The binder covers a largely hydrophobic patch on the bacterial chemotaxis protein CheY, where the face of a helix meets neighbouring loops, with charged residues around the rim.

CheY sequence: MTRILILDDDYLVRDMLERLMRRARYDVETAEDGAQALRLHRRHPVDLVITGILTPGEKGLGTLAEFRRSDPAVKIIAISGGGRIGPLSGMRAAALSGADRTFAKPVDTALLLAAVEELSAPPRLRSISSFENTPASQGR

Starting minibinder, 67 residues: PSESELSPEDRRILAAAKAWHLFGEPRPEEVGEGLDYEAVARRLIELRPDDPAAAYFREELERRARR

The two are predicted to dock like this:
Amino acid sequence: MTRILILDDDYLVRDMLERLMRRARYDVETAEDGAQALRLHRRHPVDLVITGILTPGEKGLGTLAEFRRSDPAVKIIAISGGGRIGPLSGMRAAALSGADRTFAKPVDTALLLAAVEELSAPPRLRSISSFENTPASQGR
Amino acid sequence: PSESELSPEDRRILAAAKAWHLFGEPRPEEVGEGLDYEAVARRLIELRPDDPAAAYFREELERRARR
Repeated sequence: MTRILILDDDYLVRDMLERLMRRARYDVETAEDGAQALRLHRRHPVDLVITGILTPGEKGLGTLAEFRRSDPAVKIIAISGGGRIGPLSGMRAAALSGADRTFAKPVDTALLLAAVEELSAPPRLRSISSFENTPASQGR
Repeated sequence: PSESELSPEDRRILAAAKAWHLFGEPRPEEVGEGLDYEAVARRLIELRPDDPAAAYFREELERRARR
């Protein structure tokens, strides 16, 4: 069963994301800050992290980078809360810090669940990549 | 004010506002039809001006006012 860690300092956000993921039949852990999240992951590794970030937020981005540095295999979804210049700069920064997928609030729940399912899929779902591994040469 | 100092109505309003910021405004067929979007958004801004959702709702109210 896929284990998901939800990291957000807002109790209501953590609760809503936790309920969504549990209804989708995932195993869920929650953390209110990055230090707690990293301790939980080290003790019992999760497969995927869903984390909120501020736009532009140093704390959320720093935690993201530390997760990626400490565990290259963990999947990371970042959710940007927006701001005066909009959520796009936060999403870009999260991707550069190691997020595998980014969303701006409001998040489409169907798209979020699809991303979780995709990122949780076994690495051996390589059939699509194999189809495209000879695009330039044609003769390979 | 802290969450424990809020009236039950204000707690419902804040929860609705945070849910709408996270997942979007509910469809008409969903529970909570009695909540006015503009009233909820303005109340969140009043009660939690520094909440990230407040910035979102300020922009959203401004956008809706231009229509």

All structures and binding effects described here are computed, and none is measured. Each design makes substitutions in the running best, initially this starting binder.

## L22F and F23Q

What happens when L22F and F23Q are made together? The modelled interface deteriorates sharply. Binder Leu22 and Phe23 originally rest against target Met16 and Leu17, but the variant cannot be placed reliably. Either the added bulk or the new polar group could be responsible.

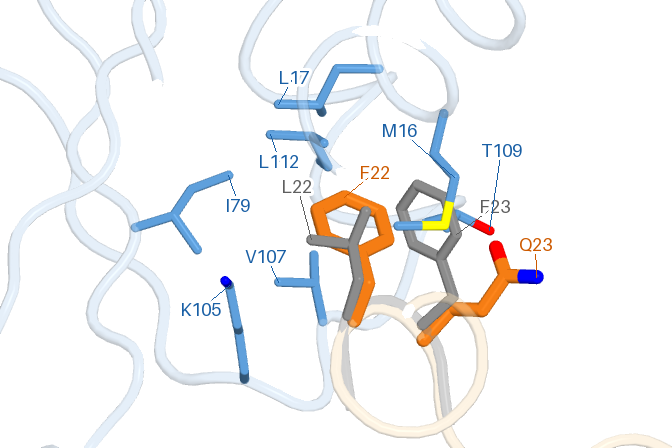
L22F and F23Q near target Met16 and Leu17, with old side chains gray, new ones orange and target residues blue. The close-ups each come from a single predicted structure, whose polar contacts are dashed; the text goes by what most predictions agree on, which may be fewer bonds.

## L14I and E59R

How does L14I with E59R fare? The pair is predicted to boost binding and becomes the running best. Binder position 14 only grazes target Leu12 with either side chain. Arg59, however, hydrogen-bonds to the backbone of target Gly83, which Glu59 hardly reaches. Arginine's long, hydrogen-donating side chain may explain the gain, though this design does not separate the two substitutions.

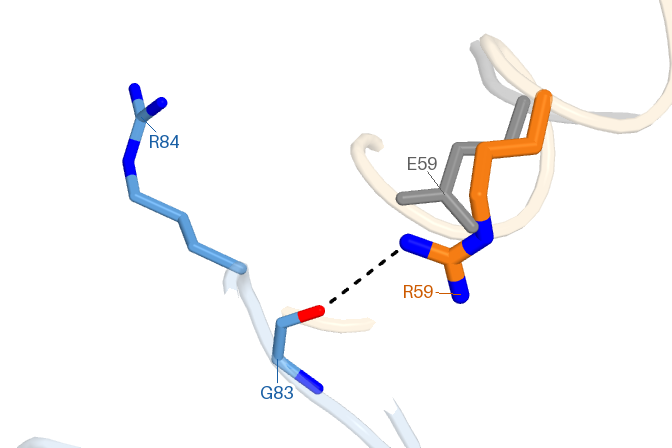
E59R beside target Gly83 and Arg84.

## L22F

What does L22F do alone? It brings a large predicted loss. Like leucine, binder Phe22 contacts target Val13, Met16, Leu17 and Lys105 and forms a backbone hydrogen bond with Val107, and it also reaches Ile79. Yet binder Pro52, Tyr56 and Arg59 lose their respective contacts with target Leu54, Pro106 and Gly83. The larger ring may shift the binder enough to disengage its third helix.

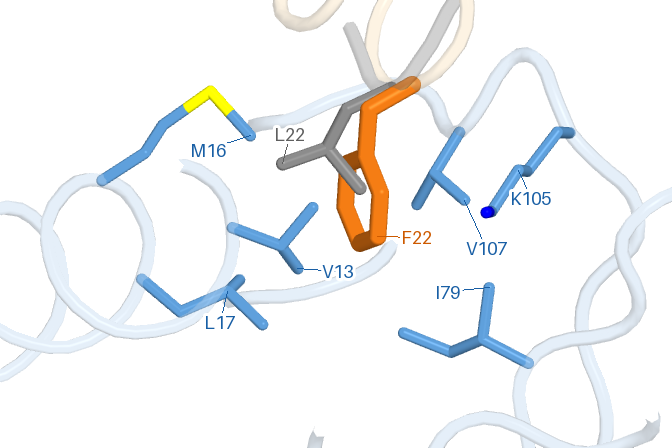
L22F among target Val13, Met16, Leu17, Ile79, Lys105 and Val107.

## H21Q

How does H21Q affect the complex? It is predicted to destabilize it. Glutamine lies against target Lys105 as histidine does, but binder Phe23 loses target Met16 and binder Tyr56 loses target Pro106. The histidine ring may help position the surrounding interface.

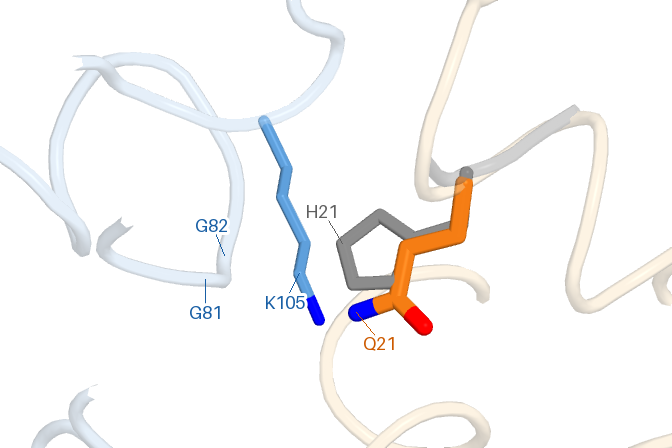
H21Q near target Gly81, Gly82 and Lys105.

## H21R and A55T

What follows from H21R with A55T? The pair is predicted to be severely damaging. Beforehand, binder His21 meets target Lys105 and binder Ala55 skims target Gly83; afterwards, no dependable arrangement emerges. A positive arginine beside lysine could be unfavorable, although threonine may contribute too.

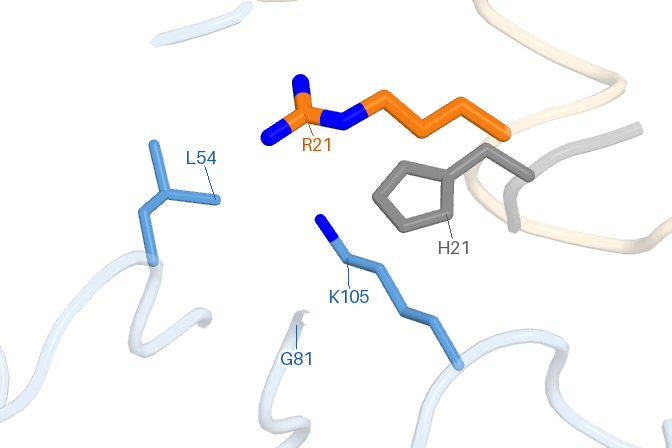
H21R near target Leu54, Gly81 and Lys105.

## K18Y

What is the effect of K18Y? It is predicted to diminish binding greatly. Binder Lys18 forms a salt bridge with target Asp10 and lies along Leu12. Tyrosine cannot supply that positive charge, which may be why the binder's placement becomes uncertain.

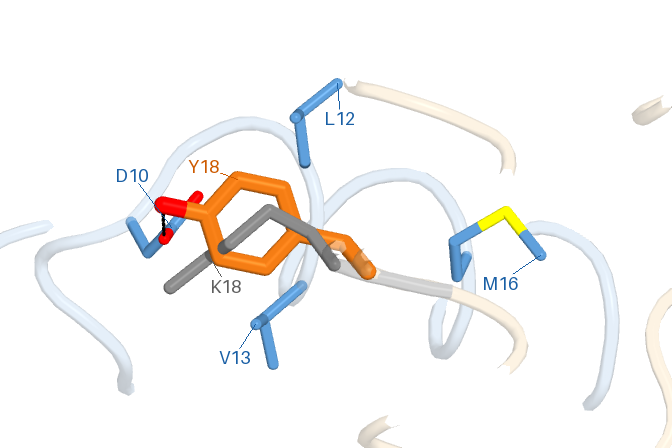
K18Y beside target Asp10 and Leu12.

## A15G and A19G

What if A15G and A19G remove two methyl groups? The pair is predicted to be tolerated, with essentially no change, and is not carried forward. Binder Ala15 touches target Leu12 and binder Ala19 touches target Met16, whereas the glycines scarcely reach them. These small contacts appear to contribute little.

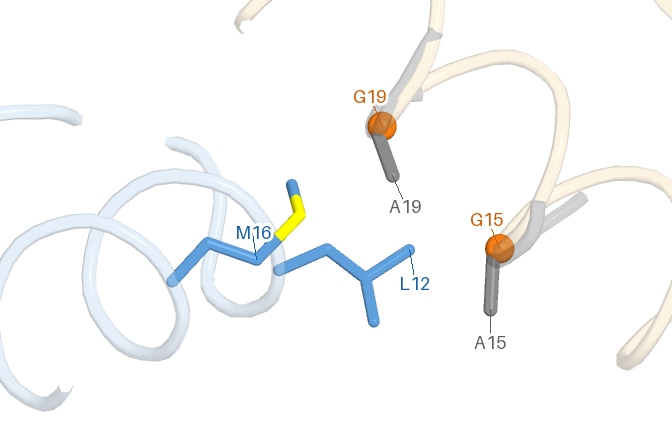
A15G and A19G opposite target Leu12 and Met16.

## A19W and L22M

How do A19W and L22M perform together? The modelled interface deteriorates. Binder Trp19 still meets target Met16, and binder Met22 retains leucine's partners and its backbone hydrogen bond to target Val107. The contacts do not explain this result.

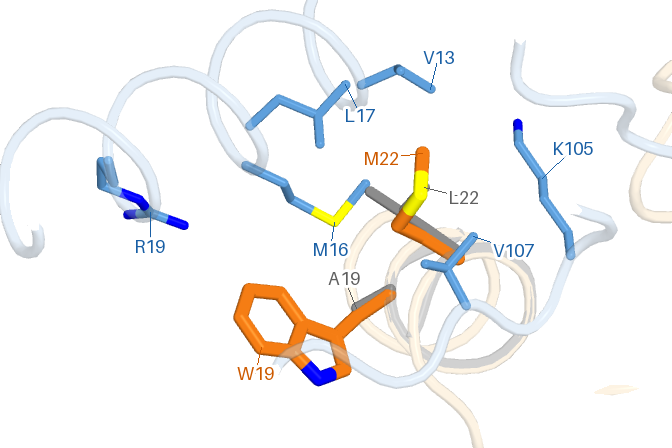
A19W and L22M near target Val13, Met16, Leu17 and Val107.

## F23A and P52A

What comes of F23A with P52A? The result is a predicted loss. Binder Phe23 covers target Met16, Leu17, Leu20 and Thr109, while alanine merely brushes Pro106, Val107 and Thr109. Binder position 52 also gives up target Leu54. Reduced hydrophobic contact at either site could account for the decline.

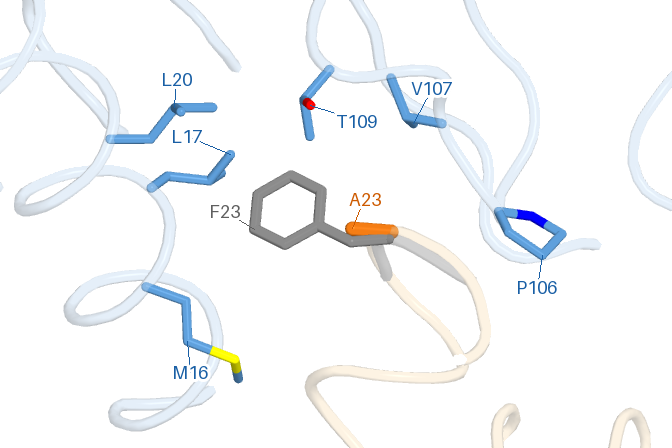
F23A near target Met16, Leu17, Leu20 and Thr109.

## L22A

How does the complex respond to L22A? It is predicted to be strongly destabilized. Binder Leu22 nestles among target Val13, Met16, Leu17 and Lys105, and with alanine no convincing bound structure is found. Since phenylalanine also fares poorly, this site seems to need a closely matched size and shape.

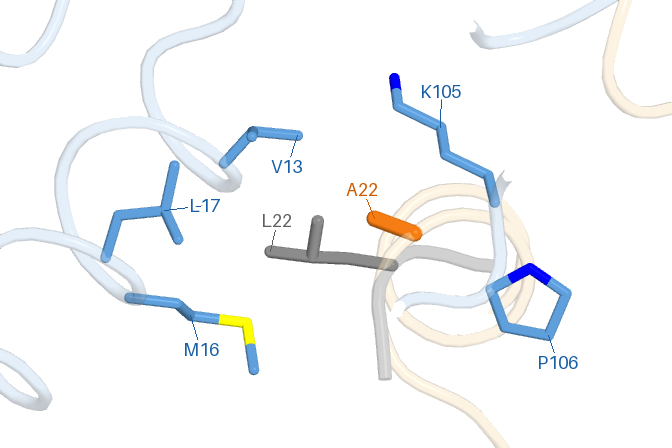
L22A among target Val13, Met16, Leu17 and Lys105.

## H21T and F23L

What do H21T and F23L do in combination? They produce a large predicted loss. The original binder rings contact target Lys105 and the patch around Leu17, respectively, but their smaller replacements leave the binding geometry unresolved. Both rings may provide useful surface, though their roles cannot be separated here.

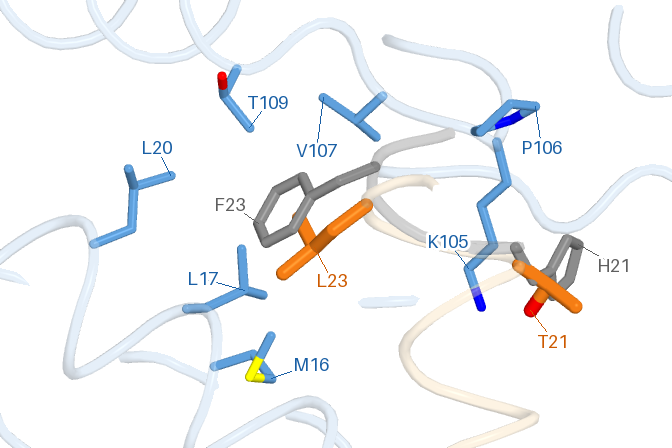
H21T and F23L near target Met16, Leu17, Leu20 and Lys105.

## R59F

Where does R59F lead? The modelled interface is about as good as before, and the running best keeps arginine. Binder Phe59 loses the hydrogen bond to target Gly83 and finds no lasting contact in exchange. That bond therefore looks dispensable, and the earlier gain may owe more to removing glutamate or to L14I.

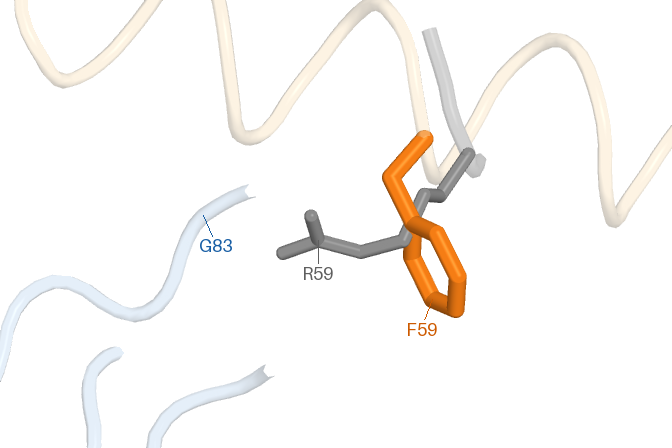
R59F beside target Gly83.

## F23M

What does F23M change? It is predicted to diminish binding. Binder Met23 keeps target Met16 and Thr109 but lets go of Leu17 and Leu20, and binder Pro52 parts from target Leu54. A flexible hydrophobic chain apparently covers this patch less well than a broad ring.

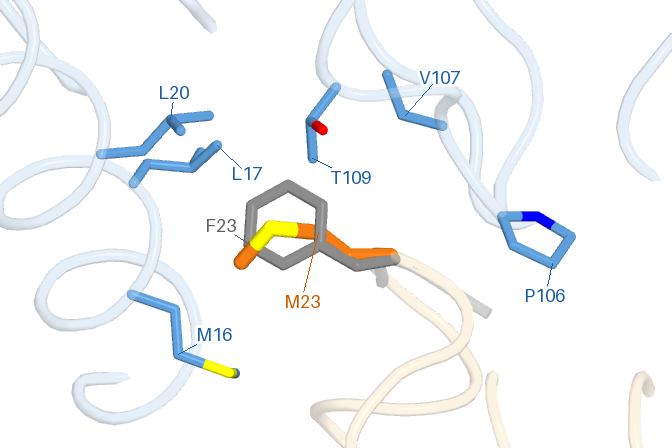
F23M near target Met16, Leu17, Leu20 and Thr109.

## H21F

How does H21F turn out? The modelled interface deteriorates markedly. Binder Phe21 keeps target Lys105 and adds Gly81, yet binder Pro52 and Arg59 lose target Leu54 and Gly83. Taken with H21Q, this suggests that the site prefers histidine's compact, polar ring to polarity or aromaticity alone.

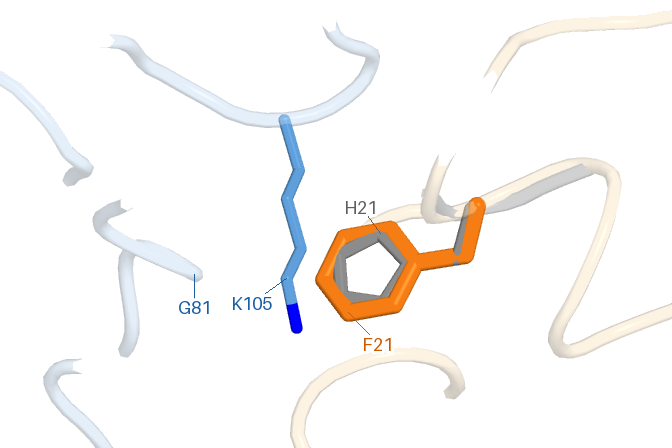
H21F beside target Gly81 and Lys105.

## K18Y and H21F

What happens when K18Y joins H21F? The combination is predicted to be highly damaging. It replaces the binder residues that meet target Asp10 and Lys105, and no trustworthy placement results. Each substitution is unfavorable alone, and neither rescues the other.

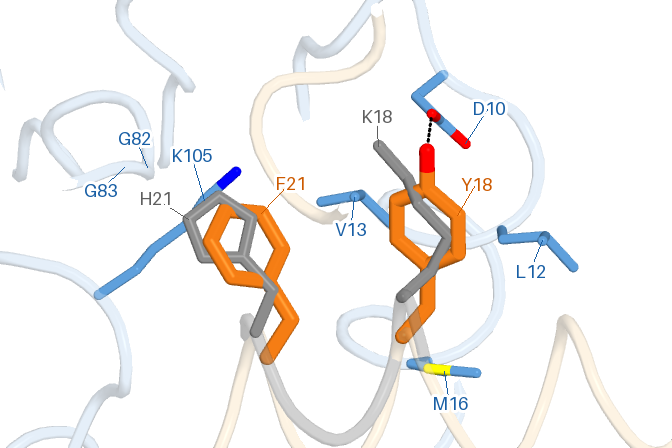
K18Y and H21F near target Asp10, Leu12 and Lys105.

## G24D

What does G24D do in the binder's loop? It is predicted to stabilize the complex and joins the running best. Binder Gly24 only skims target Pro106, whereas Asp24 contacts target Val107 and Asp108 and makes a backbone-to-backbone hydrogen bond with Val107. Binder Arg27 and Glu30 also gain contacts with target Arg23 and Met16, respectively.

Like charges now approach, binder Asp24 near target Asp108 and binder Arg27 near target Arg23, but the closer fit seems to outweigh them. Replacing flexible glycine may favor a loop shape that suits the target.

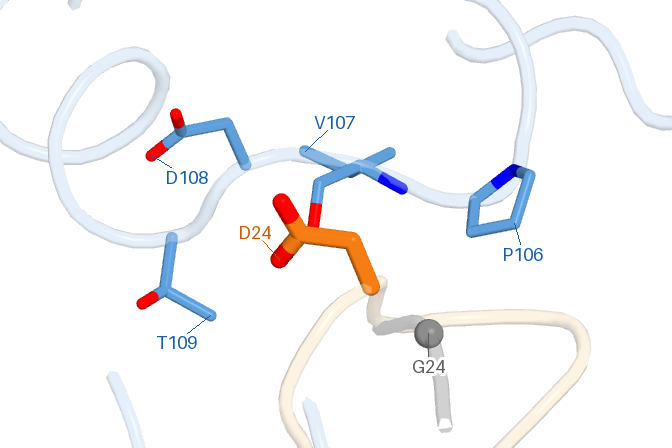
G24D beside target Pro106, Val107, Asp108 and Thr109.

## K18N and D24T

How does K18N with D24T compare? It gives a large predicted loss. Binder Asn18 lacks the salt bridge to target Asp10 and hardly reaches Leu12. Binder Thr24 keeps the backbone bond to target Val107 but leans on Pro106 in place of Val107 and Asp108. Binder His21 also loses a hydrogen bond to target Gly81 that is present in the running best. Given K18Y, the missing lysine is a plausible cause, though neither substitution is isolated.

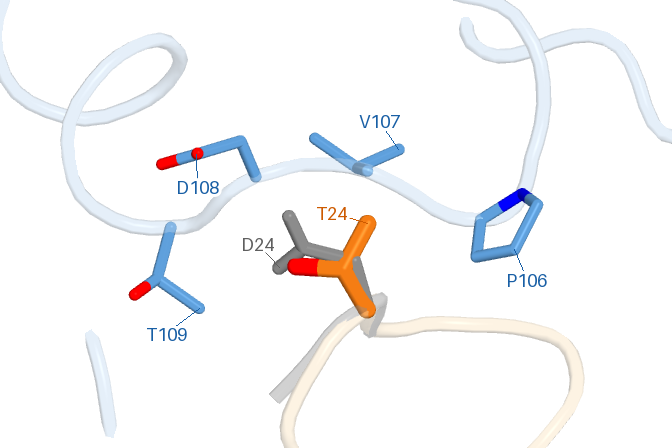
D24T beside target Pro106, Val107 and Asp108.

## W20Y and F23L

What results from W20Y with F23L? The pair is predicted to diminish binding substantially. Binder position 20 stays in marginal contact with target Pro106, while binder Leu23 loses phenylalanine's hold on target Met16, Leu17 and Leu20. Binder Glu30 and Arg59 also lose target Met16 and Gly83. Poorer coverage of the hydrophobic patch fits the other position 23 designs, but W20Y may share responsibility.

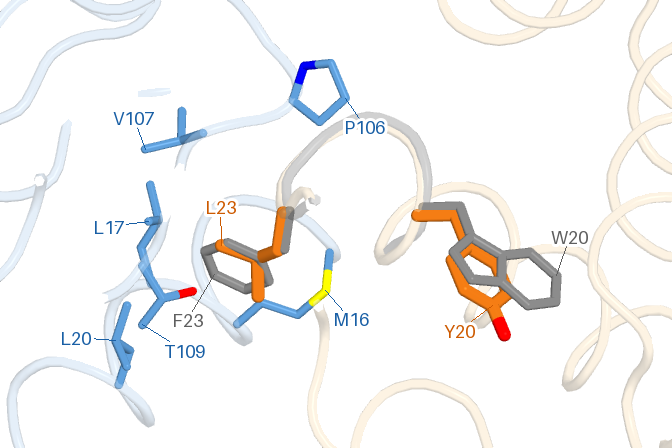
W20Y and F23L near target Met16, Leu17, Leu20 and Pro106.

## What CheY wants from a binder

The best design overall carries L14I, G24D and E59R. Its interface is modelled with confidence and is predicted to be far better than the starting one.

Final sequence: PSESELSPEDRRIIAAAKAWHLFDEPRPEEVGEGLDYEAVARRLIELRPDDPAAAYFRRELERRARR

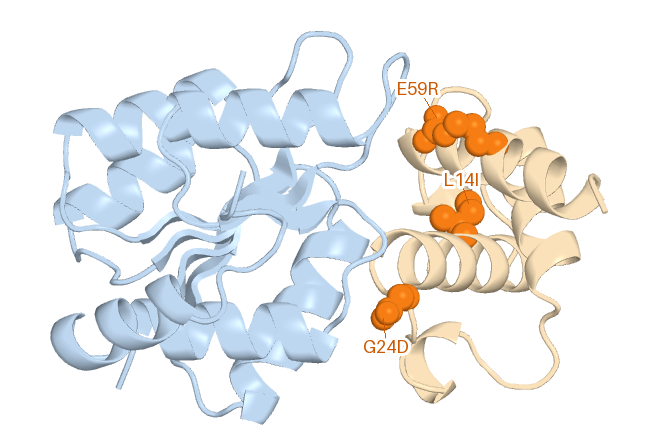
The final complex, with CheY pale blue, the binder pale orange and side chains that differ from the start as orange spheres.

The predictions favor an interface carried by the end of the binder's first helix and the loop that follows. Binder Lys18 supplies a positive charge for target Asp10, and binder His21 a compact polar ring beside target Gly81 and Lys105. Binder position 22 is best served by leucine's medium, branched shape among target Val13, Met16 and Leu17, and position 23 by phenylalanine's broad ring across target Met16, Leu17, Leu20 and Thr109. At binder position 24, aspartate is favored over glycine, with its backbone bonded to target Val107.

Binder positions 15, 19 and 59 appear more forgiving, at least of glycine at the first two and phenylalanine at the third. The predictions discourage removing the charge at 18, replacing the histidine at 21, resizing 22 or giving up the ring at 23. They also caution against extra bulk that gains a local contact while the binder's third helix loses its own.